# Designing a minibinder against a Pasteurella multocida HAD family phosphatase

The target is a HAD family phosphatase from Pasteurella multocida, or possibly one domain of it.

Target sequence: MLGLYELLHFLKARHIKMAVATSSFPKIIQAVFDKLKLWGYFILQCSADDEQLGKPHPAVYLKTIQKLGISSKECLVIEDSIVGLIAAKAANLRTFIVNTHYQNAQFAIADARLPTRLDVIKKLEDD

The site spans the target's central strands and the helices and loops around them. The binder has 65 residues, with a first helix, a strand, a long loop and a second helix.

Starting binder: NSDSDLSDDDRRFLRRFIRAAEQGQEESGENFVAIISLDFYPEEDVDSPEGLAAFLDRAEARVEQ

Co-folded model of the target and the binder:
Amino acid sequence: MLGLYELLHFLKARHIKMAVATSSFPKIIQAVFDKLKLWGYFILQCSADDEQLGKPHPAVYLKTIQKLGISSKECLVIEDSIVGLIAAKAANLRTFIVNTHYQNAQFAIADARLPTRLDVIKKLEDD
Amino acid sequence: NSDSDLSDDDRRFLRRFIRAAEQGQEESGENFVAIISLDFYPEEDVDSPEGLAAFLDRAEARVEQ
């Protein structure tokens, strides 16, 4: 996940609220967040424990925007997988894909395709 | 085409996104959130201390790249 901490620091420094949407179970995401010290970045973690269908089903993204109390027009999704991209687009969310194979046609439904999270930062800085 | 993959619509959205953050979301009337996908799939026996430690080492290595 090249550039993850850089992206999180960039968004936090600009006071952009962040949430996590994950197919990982709460116990797993909790252990990872403890190990990697990720708790301070996010206002919400939405996980599969309350989810009957994982990605590519849109349910985790729909639950996330419902819990945040926002519309689909008020968020940007950063995804790194085809199944996650399908899930986010099925939830009608604006989605940037970050993948080393970003030019592959399977990612064509993304609103932008970028090779790394550092390139997301560059796009946000360049207008 | 420019060096950007972004449509005019995407550029306009990103300007609103950044401006709302800089101006304060309540002042702008906008409430933008970045939703970050973070998915971890254990192959290890995470119910054991050894399996959990191995999984967390693998997860850390994945994030540092």

Every structure and binding effect here is computed, and none has been measured. Each variant is compared with the current lead, initially the starting binder.

## The long loop and second helix

Predicted affinity following Phe40→Val turns out lower. The binder's phenylalanine packs against target Met1, Ile29 and Val32, whereas valine keeps only the backbone hydrogen bond to target Ser24. It is probably too short to reach that hydrophobic patch.

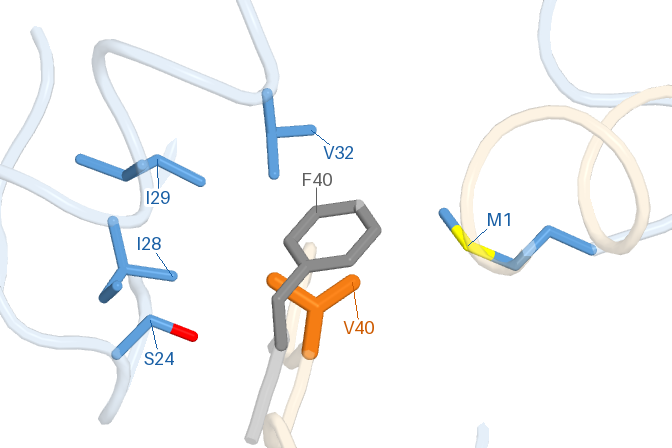
Phe40→Val beside target Met1, Ser24, Ile28, Ile29 and Val32, with the old side chain gray, the new one orange and target residues blue. Dashes in these pictures mark polar contacts in a single prediction; some don't hold up in repeat predictions, and the text doesn't count them.

There is reason to expect that Ala59→Pro makes binding weaker. Alanine only grazes target Val32 and Leu36, and proline makes no lasting contact. Binder Glu60 also loses target Leu36, and binder Arg62 its salt bridge to target Asp80. Proline lacks a backbone NH, so it may distort the second helix.

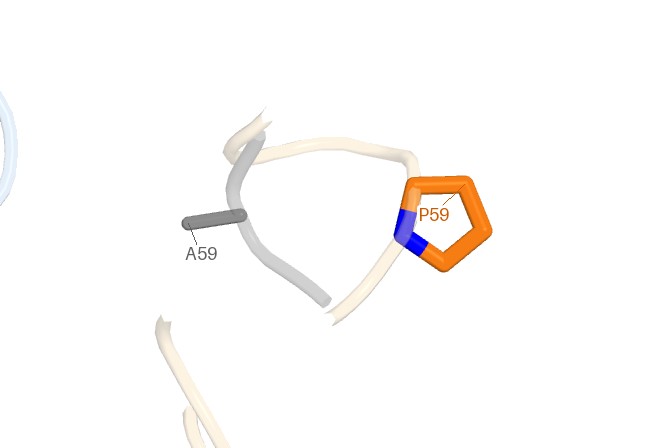
Ala59→Pro, with the old binder overlaid on the new pose and no target residue near enough to draw.

## The first helix

Per the model, binding after Phe13→Trp moves neither up nor down. Tryptophan keeps the packing on target Leu76 and Arg94, adds target Cys75 and hydrogen-bonds to the backbone of target Lys73. The larger ring fits, but its extra contacts bring no clear benefit.

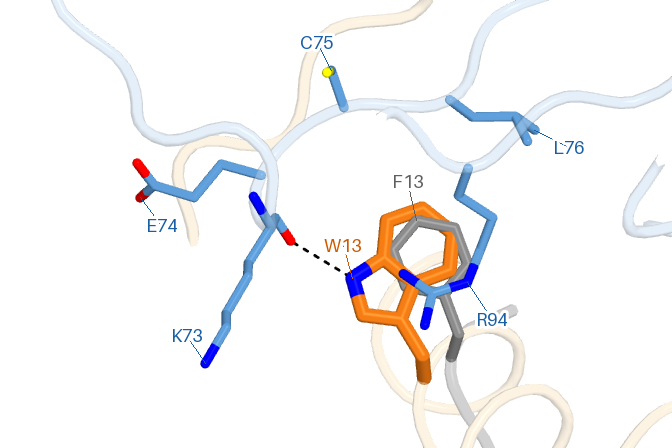
Phe13→Trp with target Lys73, Glu74, Cys75, Leu76 and Arg94.

With Phe17→Tyr in place, predicted binding is about the same as for the current lead. The ring trades hydrophobic target Ile16 and Leu76 for Glu74, perhaps because the hydroxyl prefers polar surroundings. Binder Phe32 picks up target Cys75 and Leu76, which may compensate.

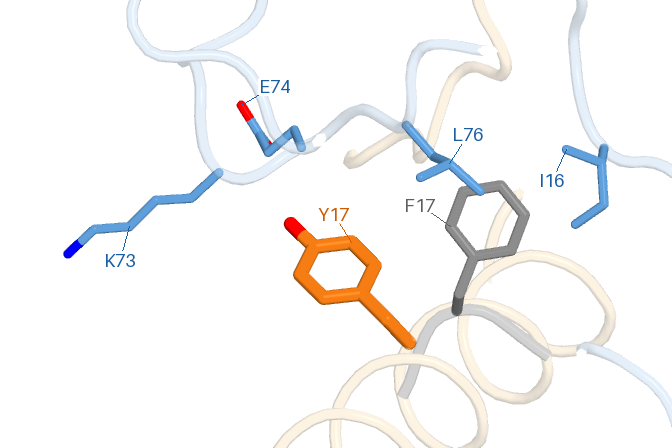
Phe17→Tyr with target Ile16, Lys73, Glu74 and Leu76.

For the Ala21→Gly variant, modelled binding improves, making it the current lead. Alanine packs on target Ile16, while glycine merely brushes target Arg14, His15 and Ile16. Elsewhere, binder Leu14 gains target Lys123, and binder Asn31 gains a backbone hydrogen bond to target Glu74. Removing the methyl may let the helix settle differently, though the local contacts alone don't explain the gain.

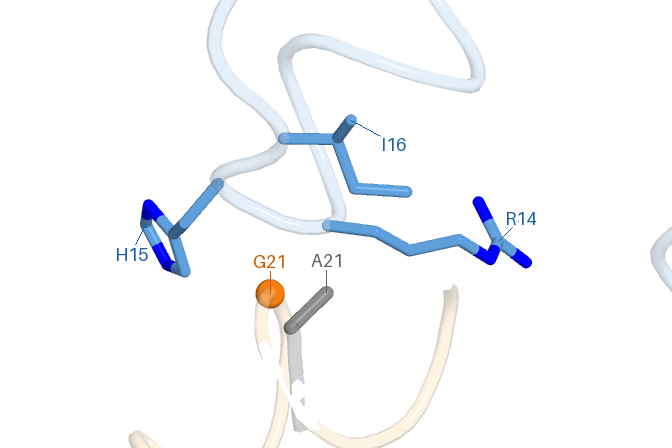
Ala21→Gly with target Arg14, His15 and Ile16.

Phe13→Met is expected to weaken binding. Methionine stays against target Arg94 but loses target Leu76, as does binder Phe17. Since phenylalanine and tryptophan perform alike here, a broad aromatic face seems to suit this surface better than a slim chain.

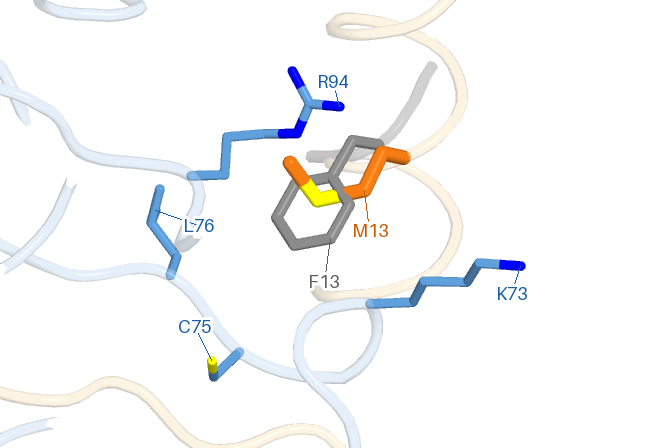
Phe13→Met with target Lys73, Cys75, Leu76 and Arg94.

## The strand and the helix beside it

Computed affinity following Ala34→Val comes out lower. Both residues form backbone hydrogen bonds with target Lys17 and Ala19, and valine adds packing on target Leu11. However, binder Asp5 and Leu14 lose target Lys123, and binder Asn31 loses target Ile70. The branched side chain may crowd a tight space and displace other parts of the binder.

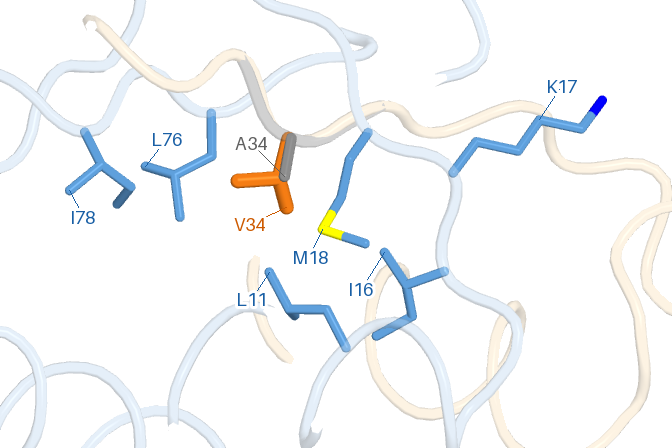
Ala34→Val with target Leu11, Ile16, Lys17, Met18, Leu76 and Ile78.

Ile18→Phe can be expected to make binding weaker. The ring keeps isoleucine's contact with target Leu124 and also reaches target Phe10, Arg14 and Ile16. Yet binder Asp5 and Leu14 again lose target Lys123, and binder Asn31 loses its bond to target Glu74. The added bulk plausibly pushes the helix out of position.

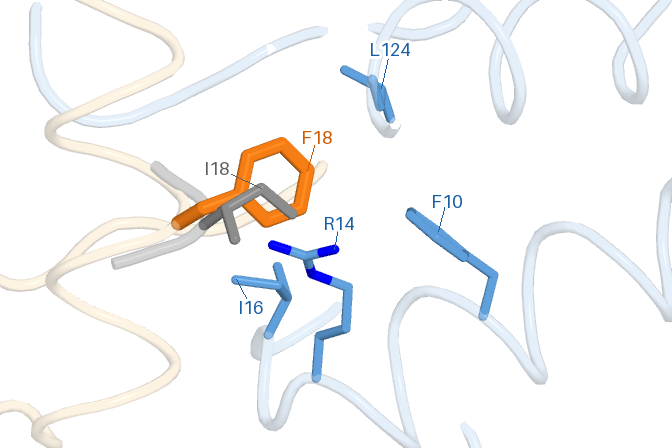
Ile18→Phe with target Phe10, Arg14, Ile16 and Leu124.

## The hydrophobic pocket and the first helix

In the model, binding after Leu38→Ser moves downward. Leucine sits in a pocket of target Met1, Leu4, Val20, Phe33 and Phe42. Serine retains only Met1 and gives up the backbone hydrogen bond to target Thr22. Its new hydrogen bond to target Asp80 apparently cannot pay for the lost hydrophobic burial.

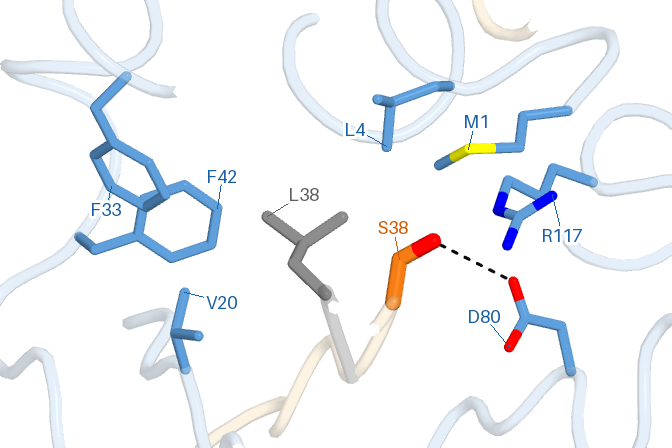
Leu38→Ser with target Met1, Leu4, Val20, Phe33, Phe42, Asp80 and Arg117.

With Glu22→Gln, modelled binding stays about level with the current lead. Either side chain only skims target Arg14, so the negative charge seems to contribute little despite the nearby arginine.

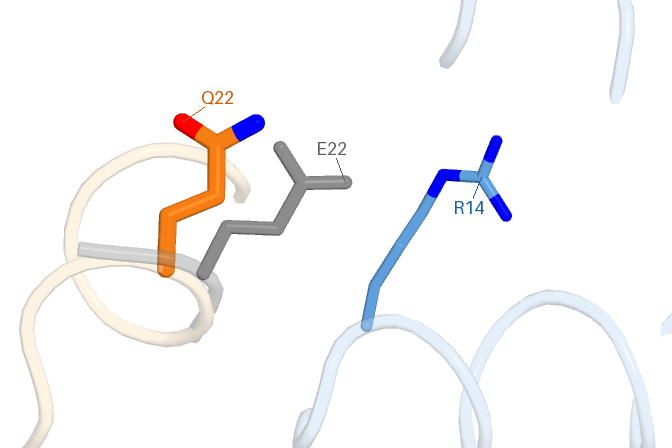
Glu22→Gln with target Arg14.

For the Leu38→Met variant, binding probably persists unchanged. Methionine keeps target Met1, Val20, Phe33 and Phe42 and the backbone bond to Thr22, while exchanging target Leu4 for the target's own Leu38. Taken with serine, this suggests the pocket needs hydrophobic bulk but allows some variation in shape.

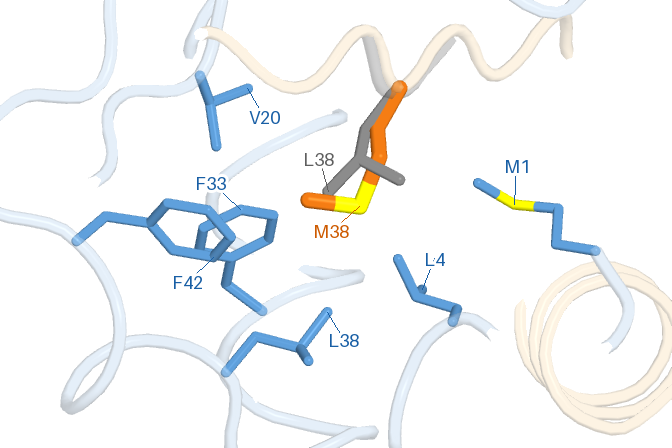
Leu38→Met with target Met1, Leu4, Val20, Phe33, Leu38 and Phe42.

Phe17→Met is expected to improve binding, and this variant becomes the current lead, carrying Gly21 with it. Methionine keeps the packing on target Ile16 and Leu76 that tyrosine loses. Binder Asp10 gains target Phe96, and binder Phe13 gains target Glu74 and Cys75, although binder Asp5 and Asn31 each lose a polar contact. A flexible chain may cover the same patch while letting its neighbors seat better.

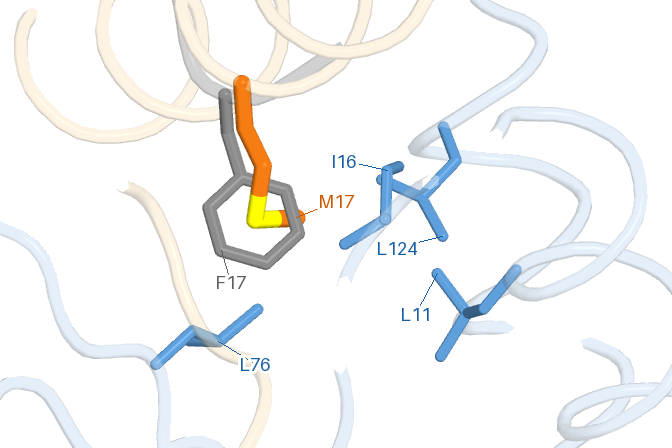
Phe17→Met with target Leu11, Ile16, Leu76 and Leu124.

## The second helix and the flanking loops

Predicted affinity following Ala59→Val is essentially unchanged. Valine packs against target Val32 and Leu36, which alanine hardly reaches, while binder Leu38 loses target Met1. Tolerance of this similarly sized residue suggests that proline's trouble lies in its backbone.

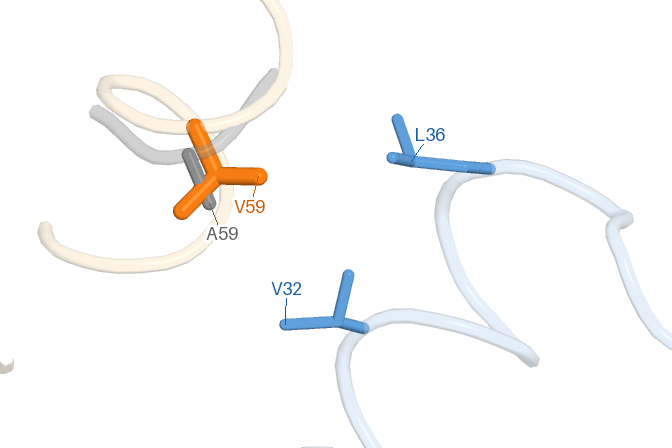
Ala59→Val with target Val32 and Leu36.

There is reason to expect that Asn31→Ala makes binding neither stronger nor weaker. The backbone hydrogen bond to target Glu74 disappears, leaving only glancing contact with target Ile70 and Glu74. That bond appears dispensable, so it is unlikely to explain the earlier Gly21 gain by itself.

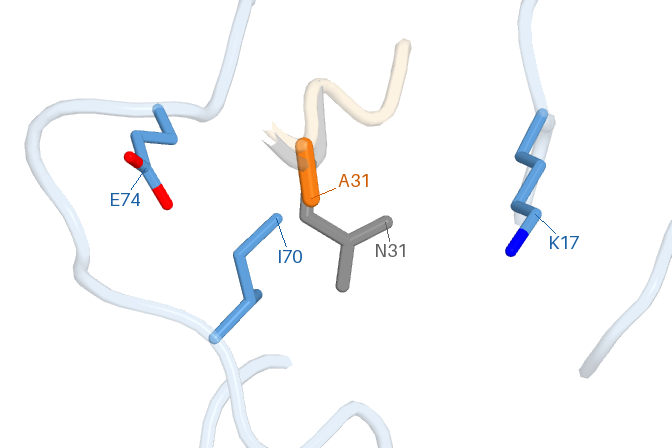
Asn31→Ala with target Lys17, Ile70 and Glu74.

Per the model, binding after Pro49→Glu holds steady. Neither residue has a persistent target contact, so the added charge in the second helix presumably faces solvent.

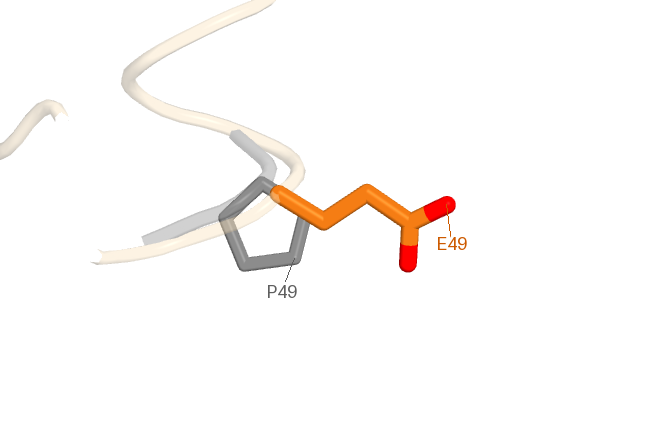
Pro49→Glu, with no target residue near enough to draw.

With Ser4→Val in place, computed binding roughly matches the current lead. The backbone hydrogen bond to target Lys123 remains, and valine adds packing on target Tyr102. A small contact so near the binder's terminus may be too mobile to count for much.

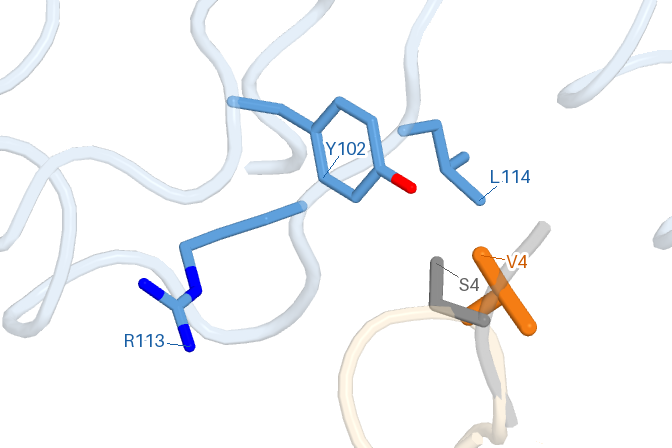
Ser4→Val with target Tyr102, Arg113 and Leu114.

For the Glu30→Asn variant, binding probably stays as it is. Glutamate scarcely meets target Glu74, while asparagine makes a backbone hydrogen bond to target Lys17. Binder Ser4 and Asn31 lose their backbone bonds to the target, so the changes may cancel.

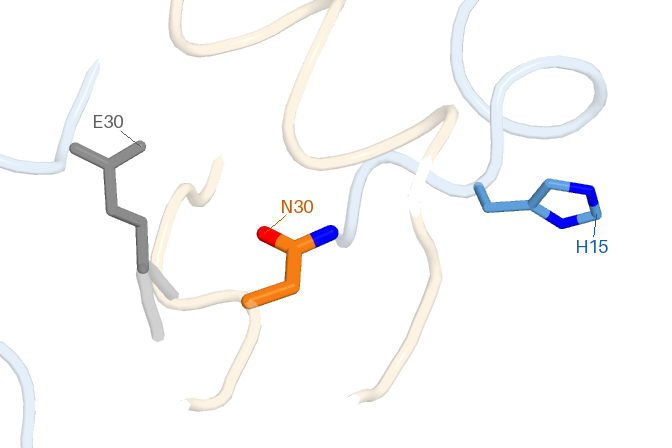
Glu30→Asn near target His15, with the old binder overlaid on the new pose.

Glu30→Asp is expected to leave binding as is. Aspartate puts its negative charge close to target Glu74, and binder Asn31 loses its bond to that residue. Any repulsion seems mild, perhaps because this loop can adjust.

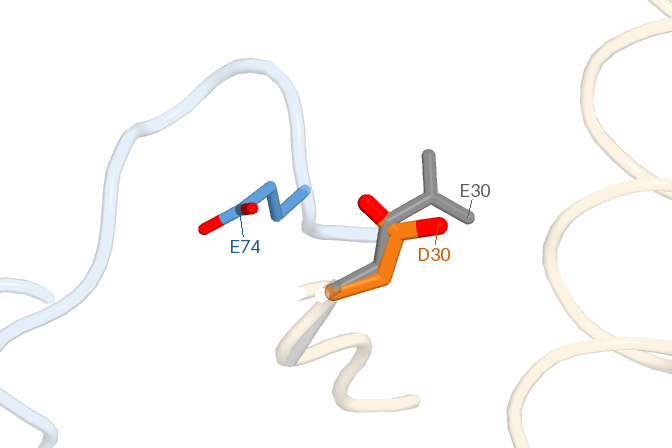
Glu30→Asp with target Glu74.

## The final design

The best design carries Phe17→Met/Ala21→Gly. It is predicted to bind far better than the starting binder, with a confidently modelled interface.

Final binder: NSDSDLSDDDRRFLRRMIRAGEQGQEESGENFVAIISLDFYPEEDVDSPEGLAAFLDRAEARVEQ

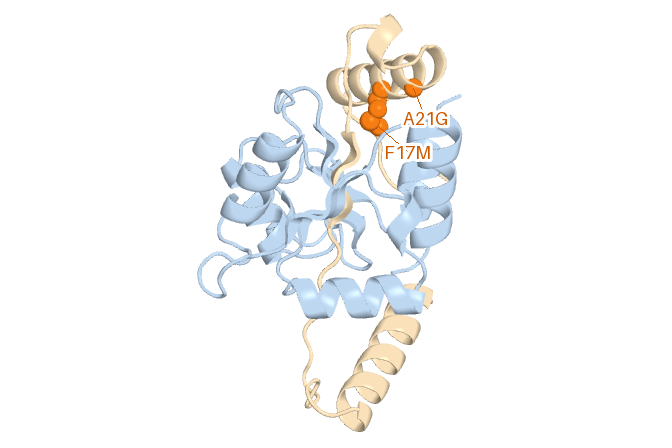
The final complex, with the target pale blue, the binder pale orange and the mutated positions as orange spheres.

## What this target wants from a binder

The predictions favor a binder strand, Val33 to Ser37, that pairs with two target strands through backbone hydrogen bonds to Lys17, Ala19 and Ala21 on one side and Glu74, Leu76 and Ile78 on the other. Within it, alanine is preferred to valine at position 34. Just beyond, binder position 38 needs a sizable hydrophobic residue, leucine or methionine, and position 40 favors phenylalanine for the patch around target Ile29 and Val32.

On the binder's first helix, the model favors an aromatic residue at 13, flexible methionine at 17, isoleucine over phenylalanine at 18 and glycine at 21. Binder Asp9 and Asp10 form salt bridges with target Arg94, and Asp39 with target Lys55, though no variant tests them. The second helix covers target Val32 and Leu36 and accepts alanine or valine at 59. Binder positions 4, 22, 30, 31 and 49 are indifferent to the substitutions tried.

The predictions argue against shrinking the anchors at 38 and 40, dropping the ring at 13, adding bulk at 18 or 34, and placing proline at 59. Extra contacts at a mutated position are no guarantee of better predicted binding, so check what the rest of the interface gives up.